# Designing a minibinder for dynein light chain Tctex-type 1

The target, dynein light chain Tctex-type 1: MEDFQASEETAFVVDEVSNIVKEAIESAIGGNAYQHSKVNQWTTNVVEQTLSQLTKLGKPFKYIVTCVIMQKNGAGLHTASSCFWDSSTDGSCTVRWENKTMYCIVSAFGLSI

The starting 70-residue binder: NLRAEFEREFERLRGVVGLLNEMFRREFEENLADAREVFEHDPEAAIGTLKQIYEAARYIAAHLARRRAQ

Structure prediction before any mutation:
Amino acid sequence: MEDFQASEETAFVVDEVSNIVKEAIESAIGGNAYQHSKVNQWTTNVVEQTLSQLTKLGKPFKYIVTCVIMQKNGAGLHTASSCFWDSSTDGSCTVRWENKTMYCIVSAFGLSI
Amino acid sequence: NLRAEFEREFERLRGVVGLLNEMFRREFEENLADAREVFEHDPEAAIGTLKQIYEAARYIAAHLARRRAQ
Repeated sequence: MEDFQASEETAFVVDEVSNIVKEAIESAIGGNAYQHSKVNQWTTNVVEQTLSQLTKLGKPFKYIVTCVIMQKNGAGLHTASSCFWDSSTDGSCTVRWENKTMYCIVSAFGLSI
Repeated sequence: NLRAEFEREFERLRGVVGLLNEMFRREFEENLADAREVFEHDPEAAIGTLKQIYEAARYIAAHLARRRAQ
């Protein structure tokens, strides 16, 4: 994982991507309790903010972002995030976020171009 | 009925996931598992998720196929 140093400016950097996603989620829905009527708006906001910030990195990737928001109702979804990457090509990152009333799961996929 | 629609979308996505390389397949398998859990609590959200993820997986599969052909 850490044997790849030289191409960070053109590589899919998982910490960078996951931080962008987390910030987009917090900006769009942080501090809110679940509201079914807001889910579509919140989903669009998370996706658009994530894509905007990823694009600003200026790296040679095509990005694809998916987002699901669901109401919290008991023992639930495991909360650990996951990222997968190839040191010279594509990567992905899934952030599993939660507050007291909902989960938000966002995946960002980077396709090297 | 919502369960029938979910299973249809789930199998459609699973078919496309089988076309992906190991890295993406691992991520999408977790997405499939998440969708099953979401269905038990919010069926419409789970179905919408599968449709969204299907489009992502299909795009990635096509991209990988094009890259391989070159």

The site consists mostly of target strands, where hydrophobic residues such as Phe84, Phe109 and Leu111 lie among polar ones such as Asp90, Ser92 and Arg96. The binder meets it with helices 2 and 3.

All structures and changes in binding described here are computational predictions, unconfirmed by measurement. Each design makes substitutions in the current lead, which is initially the starting binder.

## Asp34→Lys and His63→Phe

Should Asp34→Lys with His63→Phe be considered a gain-of-binding design? No, it is predicted to lose binding.

On helix 2, Asp34 forms a salt bridge with target Arg96. Lysine reaches target Met70 but brings a positive charge close to that arginine, a likely penalty. On helix 3, Phe63 touches target Leu111 as histidine does, though it may share the blame. The starting binder remains the current lead.

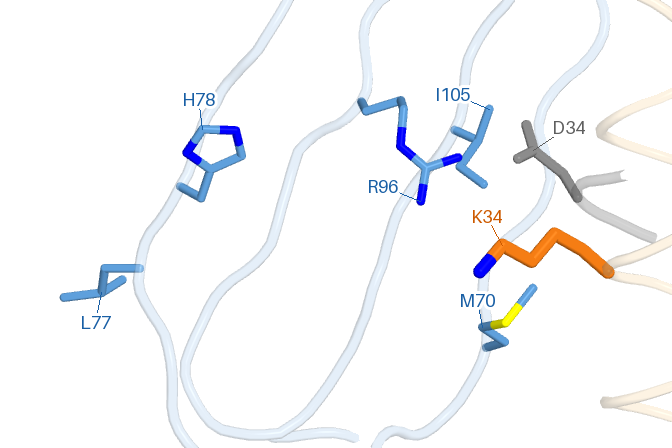
Asp34→Lys is shown with the old side chain in gray, the new in orange, and target Met70, Leu77, Arg96 and Ile105 in blue. These views use one predicted model apiece and draw its polar contacts as dashes; the text goes by what most predictions agree on, which may be fewer bonds.

## Ala56→Tyr and His63→Leu

Do Ala56→Tyr and His63→Leu make the association less stable? Yes, the modelled association becomes much less stable.

Ala56 on helix 3 only grazes target Ile64 and Thr66, whereas tyrosine presses against Thr66. Position 63 trades target Leu111 for Lys62 and Ile64. The binder shifts, and its Met23 loses target Phe84 and Trp85, perhaps because the new ring needs more room. Neither substitution is kept.

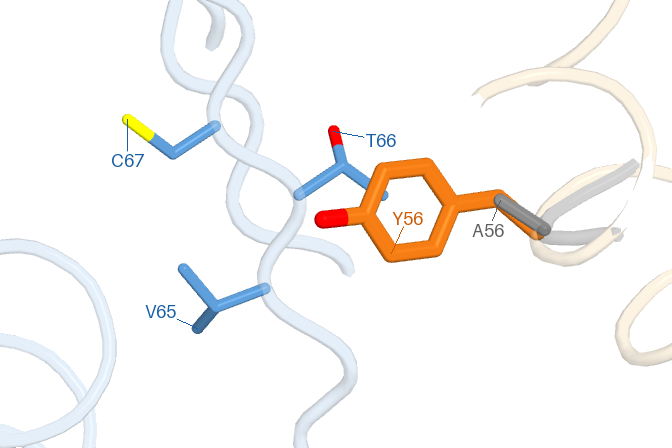
Ala56→Tyr appears beside target Val65, Thr66 and Cys67, with the old binder laid onto the new pose.

## Gln52→Trp and Tyr59→Trp

Should the design with Gln52→Trp and Tyr59→Trp bind worse than the current lead? Yes, it is expected to bind far worse.

Both positions are on helix 3. Trp52 reaches target Thr43 and Val47 but gives up glutamine's hydrogen bond to the backbone of target Cys67. Trp59 retains target Lys62 and Ile64 but loses Leu111. The added bulk apparently cannot repay these losses, and the pair is dropped.

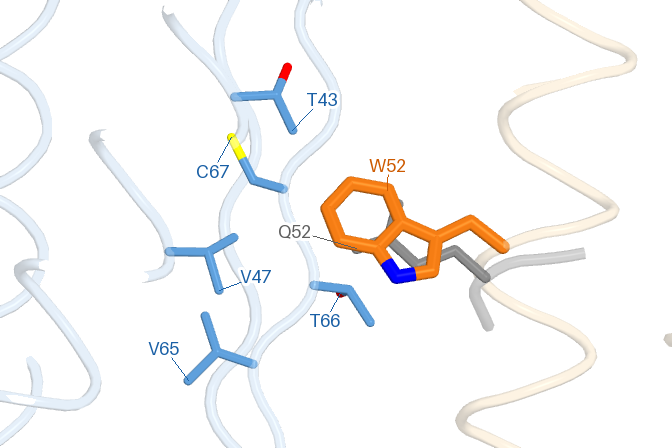
Gln52→Trp is drawn with target Thr43, Val47, Thr66 and Cys67.

## Phe24→Tyr and Glu30→Asp

What do Phe24→Tyr and Glu30→Asp do to affinity? They sharply reduce predicted affinity.

On helix 2, Tyr24 hydrogen-bonds to target Asp90 but loses phenylalanine's packing against target Ser92 and Leu111. Asp30, a carbon shorter than glutamate, no longer forms the salt bridge to target Arg96. Between them, binder Glu27 loses hydrogen bonds to target Ser82 and Ser92. Either substitution could be responsible, and neither is retained.

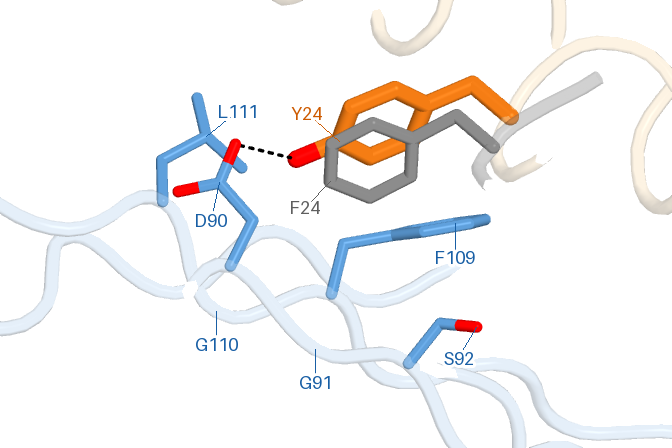
Phe24→Tyr is shown among target Asp90, Ser92, Phe109 and Leu111.

## Phe28→Met

Does Phe28→Met render the binder less effective at binding? No, it is predicted to be more effective.

Both side chains reach from helix 2 to target Phe109. Flexible methionine may let the helix settle differently, since binder Glu37 gains a hydrogen bond to the backbone of target His78, but the local contact does not explain the gain. This design becomes the current lead.

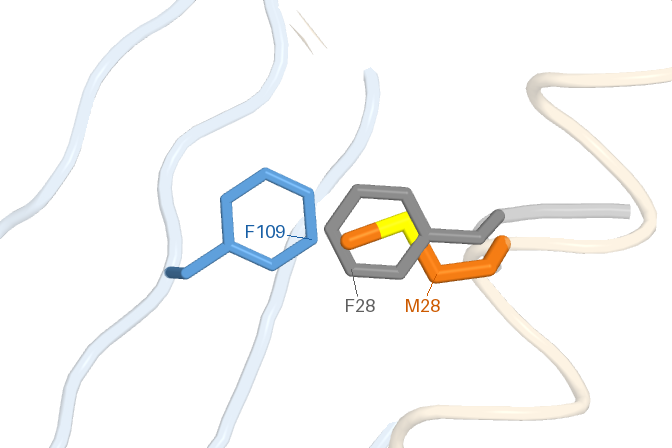
Phe28→Met appears next to target Phe109.

## Met23→Gln

Is Met23→Gln a gain-of-affinity substitution? No, it greatly reduces computed affinity.

Met23 on helix 2 lies across target Phe84, Trp85, Asp86, Asp90 and Gly91. Glutamine keeps only Phe84, and binder Arg26 and Glu27 both lose contact with that ring. Glutamine is similar in length but polar, which suggests that this patch suits methionine's nonpolar chain. Met23 stays.

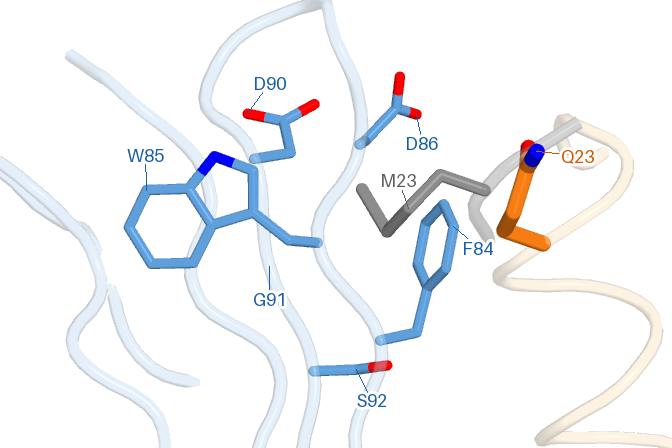
Met23→Gln is drawn with target Phe84, Trp85, Asp86, Asp90 and Gly91.

## Phe24→His and Ile60→Gln

Should Phe24→His with Ile60→Gln count as a gain-of-binding design? No, the prediction is a large loss of binding.

Phe24 and Ile60 converge from helices 2 and 3 on target Phe109 and Leu111. Making both more polar plausibly undermines this hydrophobic cluster, but the design cannot be placed reliably on the target, so its contacts are unknown. The current lead stands.

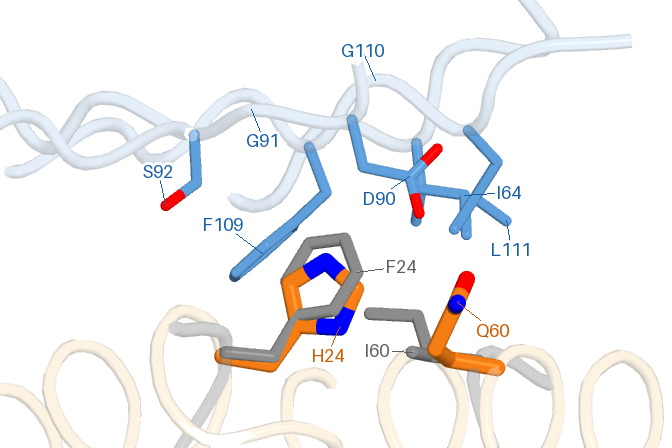
Phe24→His and Ile60→Gln are laid onto the earlier design's pose, near target Ile64, Asp90, Phe109 and Leu111.

## Arg26→Phe and Leu64→Arg

Do Arg26→Phe and Leu64→Arg destabilize the association? Yes, it is predicted to be far less stable.

Phe26 on helix 2 rests against target Phe84, as arginine does. Leu64 on helix 3 only brushes target Asp90, and Arg64 finds no lasting partner. The damage may be indirect: binder Glu27, Glu30 and Asn31 lose polar links to target Ser92, Arg96 and Thr94, respectively. Both substitutions are discarded.

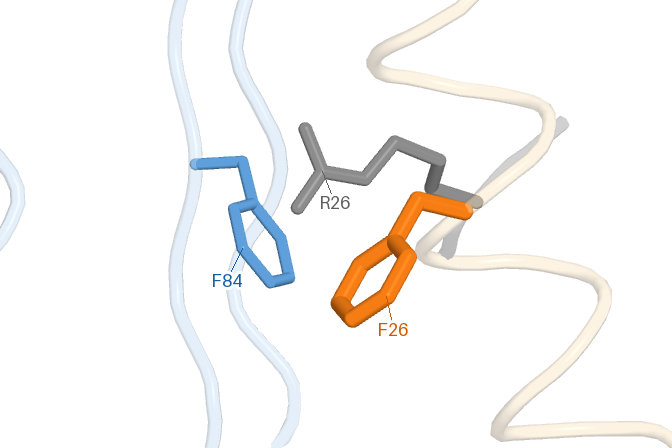
Arg26→Phe is shown beside target Phe84.

## Met28→Phe and Ile53→Leu

Should the design with Met28→Phe and Ile53→Leu bind worse than the current lead? No, it is expected to bind better.

The restored Phe28 still meets target Phe109. On helix 3, Ile53 skims target Thr66, while leucine skims both Thr66 and Phe109. This design differs from the start only by Leu53, yet surpasses one that already beats the start, so leucine appears beneficial, although such light contacts hardly explain why. It becomes the current lead.

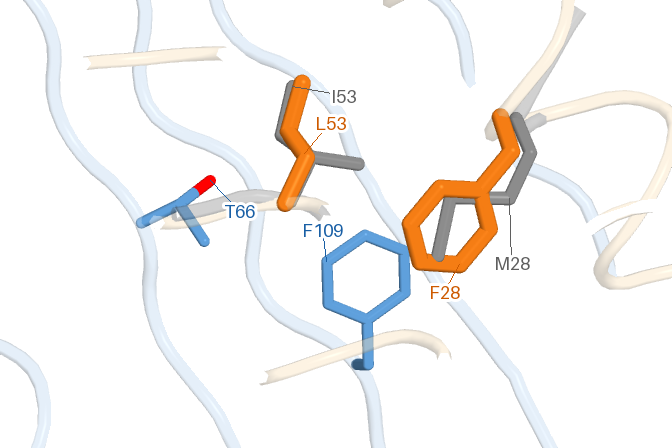
Met28→Phe and Ile53→Leu appear with target Thr66 and Phe109.

## Met23→Tyr and Ala45→Ser

What happens to affinity with Met23→Tyr and Ala45→Ser? Computed affinity falls steeply.

Tyr23 keeps target Phe84, Trp85 and Asp86 but loses Asp90 and Gly91, perhaps because a rigid ring follows the surface less well than methionine. On helix 3, Ser45 loses alanine's faint contact with target Val68, Ile69 and Met70, and binder Thr49 leaves Val68. The effects cannot be separated, and neither substitution goes forward.

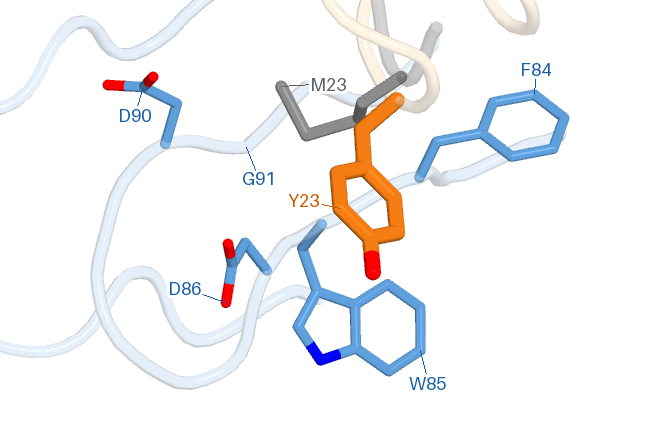
Met23→Tyr is shown with target Phe84, Trp85, Asp86, Asp90 and Gly91.

## Asp42→Thr and Thr49→Phe

Do Asp42→Thr and Thr49→Phe make the binder less effective? No, it is modelled to bind more effectively.

Phe49 on helix 3 meets target Val68 as threonine does, but offers more nonpolar surface. In the binder's loop, Thr42 removes a charge and stays in light contact with target Met70 and Gln71. Binder Val38 and Glu30 gain packing against target Val68 and Ser82, respectively. Either substitution may help, and both join the current lead.

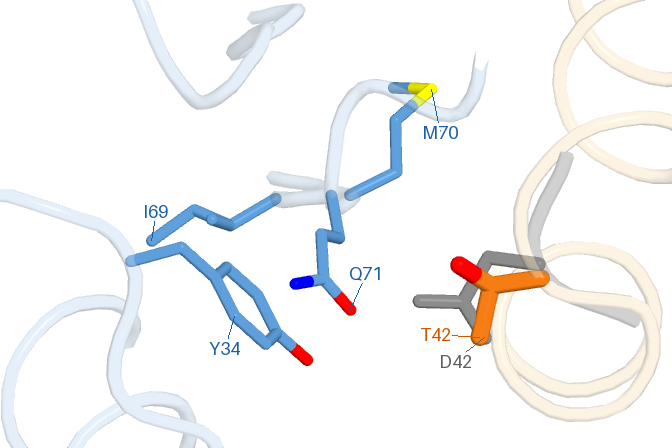
Asp42→Thr is drawn near target Tyr34, Ile69, Met70 and Gln71.

## Glu30→Leu and Arg67→Pro

Are Glu30→Leu and Arg67→Pro a gain-of-affinity pair? No, they reduce predicted affinity.

Leu30 still touches target Phe84 but cannot form glutamate's salt bridge to Arg96. On helix 3, Pro67 loses arginine's salt bridge to target Asp90 and its hydrogen bond to the backbone of target Ser112. Proline also tends to disrupt helices. The lost charge pairs probably matter, and the current lead is unchanged.

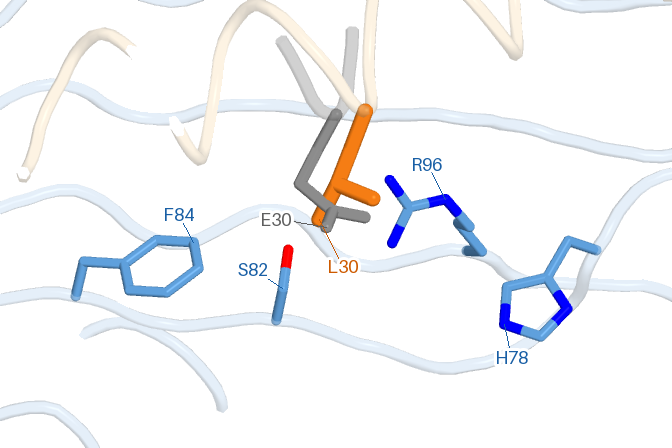
Glu30→Leu appears among target His78, Ser82, Phe84 and Arg96.

## Phe24→Thr and Asp34→Thr

Should Phe24→Thr with Asp34→Thr be considered a gain in binding? No, a large loss is predicted.

The small Thr24 keeps target Phe109 but no longer reaches Asp90 or Leu111. Neutral Thr34 gives up the salt bridge to target Arg96, and binder Glu30 loses its own as well. Poorer packing and lost charge pairing may both contribute. Neither substitution is kept.

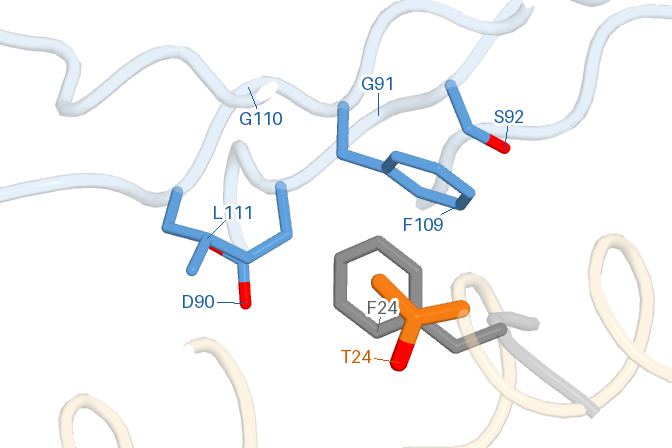
Phe24→Thr is drawn with target Asp90, Ser92, Phe109 and Leu111.

## Asn21→Lys and Glu27→Asp

Do Asn21→Lys and Glu27→Asp make the association less stable? Yes, its computed stability drops.

In a binder loop, Asn21 hardly reaches target Asp86, whereas lysine forms salt bridges with Asp86 and Asp90. On helix 2, Asp27 keeps hydrogen bonds to target Ser92 and Thr94 but loses the bond to Ser82 and packing against Cys93 and Phe109. Shortening this side chain seems to cost more than the new bridges return, and the pair is set aside.

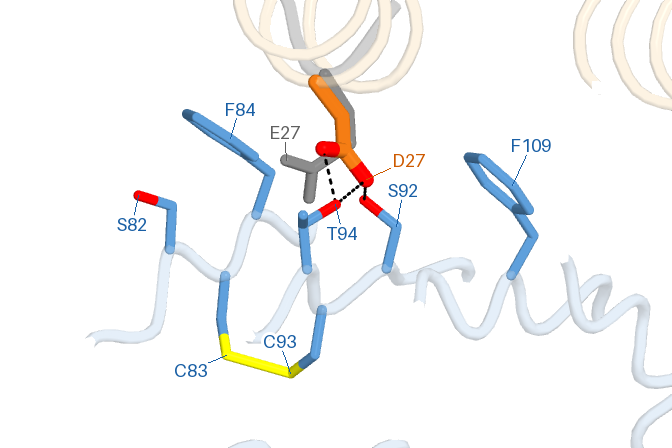
Glu27→Asp is shown among target Ser82, Phe84, Ser92, Thr94 and Phe109.

## Gln52→Phe and Ala56→Phe

Should the design with Gln52→Phe and Ala56→Phe bind worse than the current lead? Yes, it is expected to bind much worse.

Phenylalanine cannot reproduce Gln52's hydrogen bond to the backbone of target Cys67, and a ring at binder position 56 may crowd target Ile64 and Thr66. This fits the earlier aromatic substitutions here, but with no trustworthy model of the new complex it remains an inference. The current lead holds.

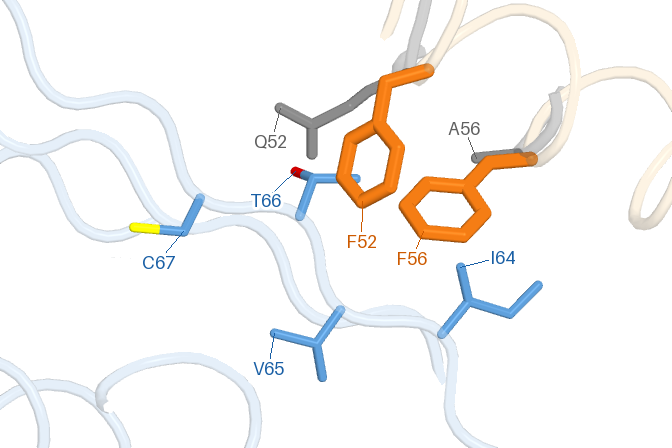
Gln52→Phe and Ala56→Phe are laid onto the earlier design's pose, beside target Ile64, Val65, Thr66 and Cys67.

## Glu27→Thr and Phe49→Thr

What do Glu27→Thr and Phe49→Thr do to affinity? They are predicted to reduce it.

Thr27 keeps the hydrogen bond to target Ser92 but lacks those to Ser82 and Thr94, again suggesting that reach matters. Thr49 still meets target Val68, with a smaller side chain. Either change could account for the loss, and neither is adopted.

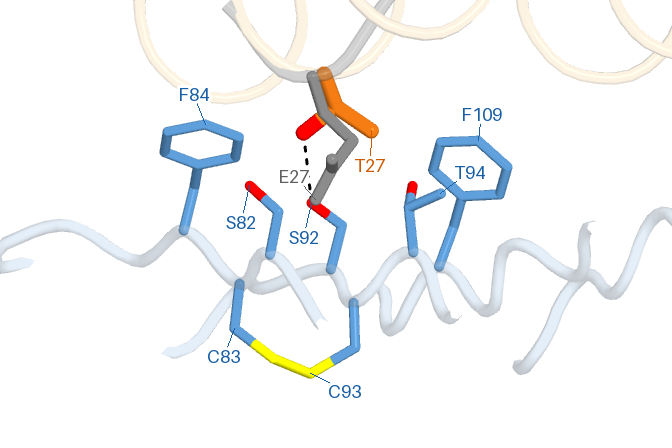
Glu27→Thr appears with target Ser82, Phe84, Ser92, Thr94 and Phe109.

## What this target wants from a binder

The best design overall carries Asp42→Thr, Thr49→Phe and Ile53→Leu: NLRAEFEREFERLRGVVGLLNEMFRREFEENLADAREVFEHTPEAAIGFLKQLYEAARYIAAHLARRRAQ

It is predicted to bind far better than the start, and its interface is modelled with confidence.

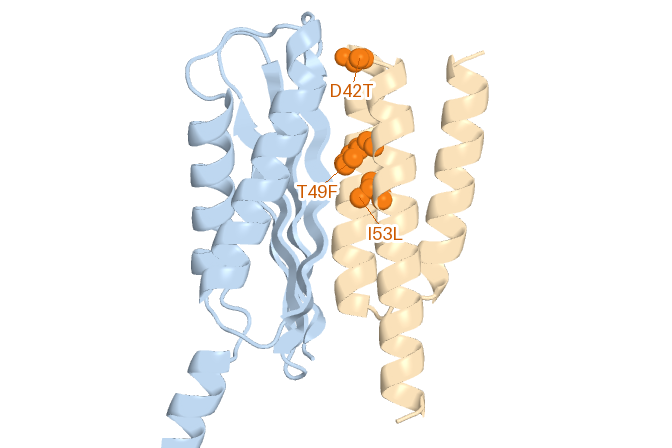
The whole complex shows the target in pale blue and the binder in pale orange, with side chains that differ from the start as orange spheres.

The predictions favor a hydrophobic center, with flexible Met23 against target Phe84 and Trp85, and binder Phe24, Phe28 and Ile60 around target Phe109. Methionine also serves at position 28. Beside this center, they favor a long Glu27 reaching target Ser82, Ser92 and Thr94, acidic Glu30 and Asp34 facing target Arg96, and basic Arg67 facing target Asp90. Binder Gln52 and the untested His41 add hydrogen bonds to the target's backbone.

The retained gains come from binder Leu53 and from Thr42 together with Phe49, along target Thr66, Val68 and Met70. The predictions disfavor designs with polar replacements at binder positions 23, 24 or 60, shorter side chains at 27 or 30, aromatic rings at 52 or 56, or a positive charge near target Arg96. Most of these warnings rest on paired substitutions, so they apply more firmly to the pairs than to any single residue.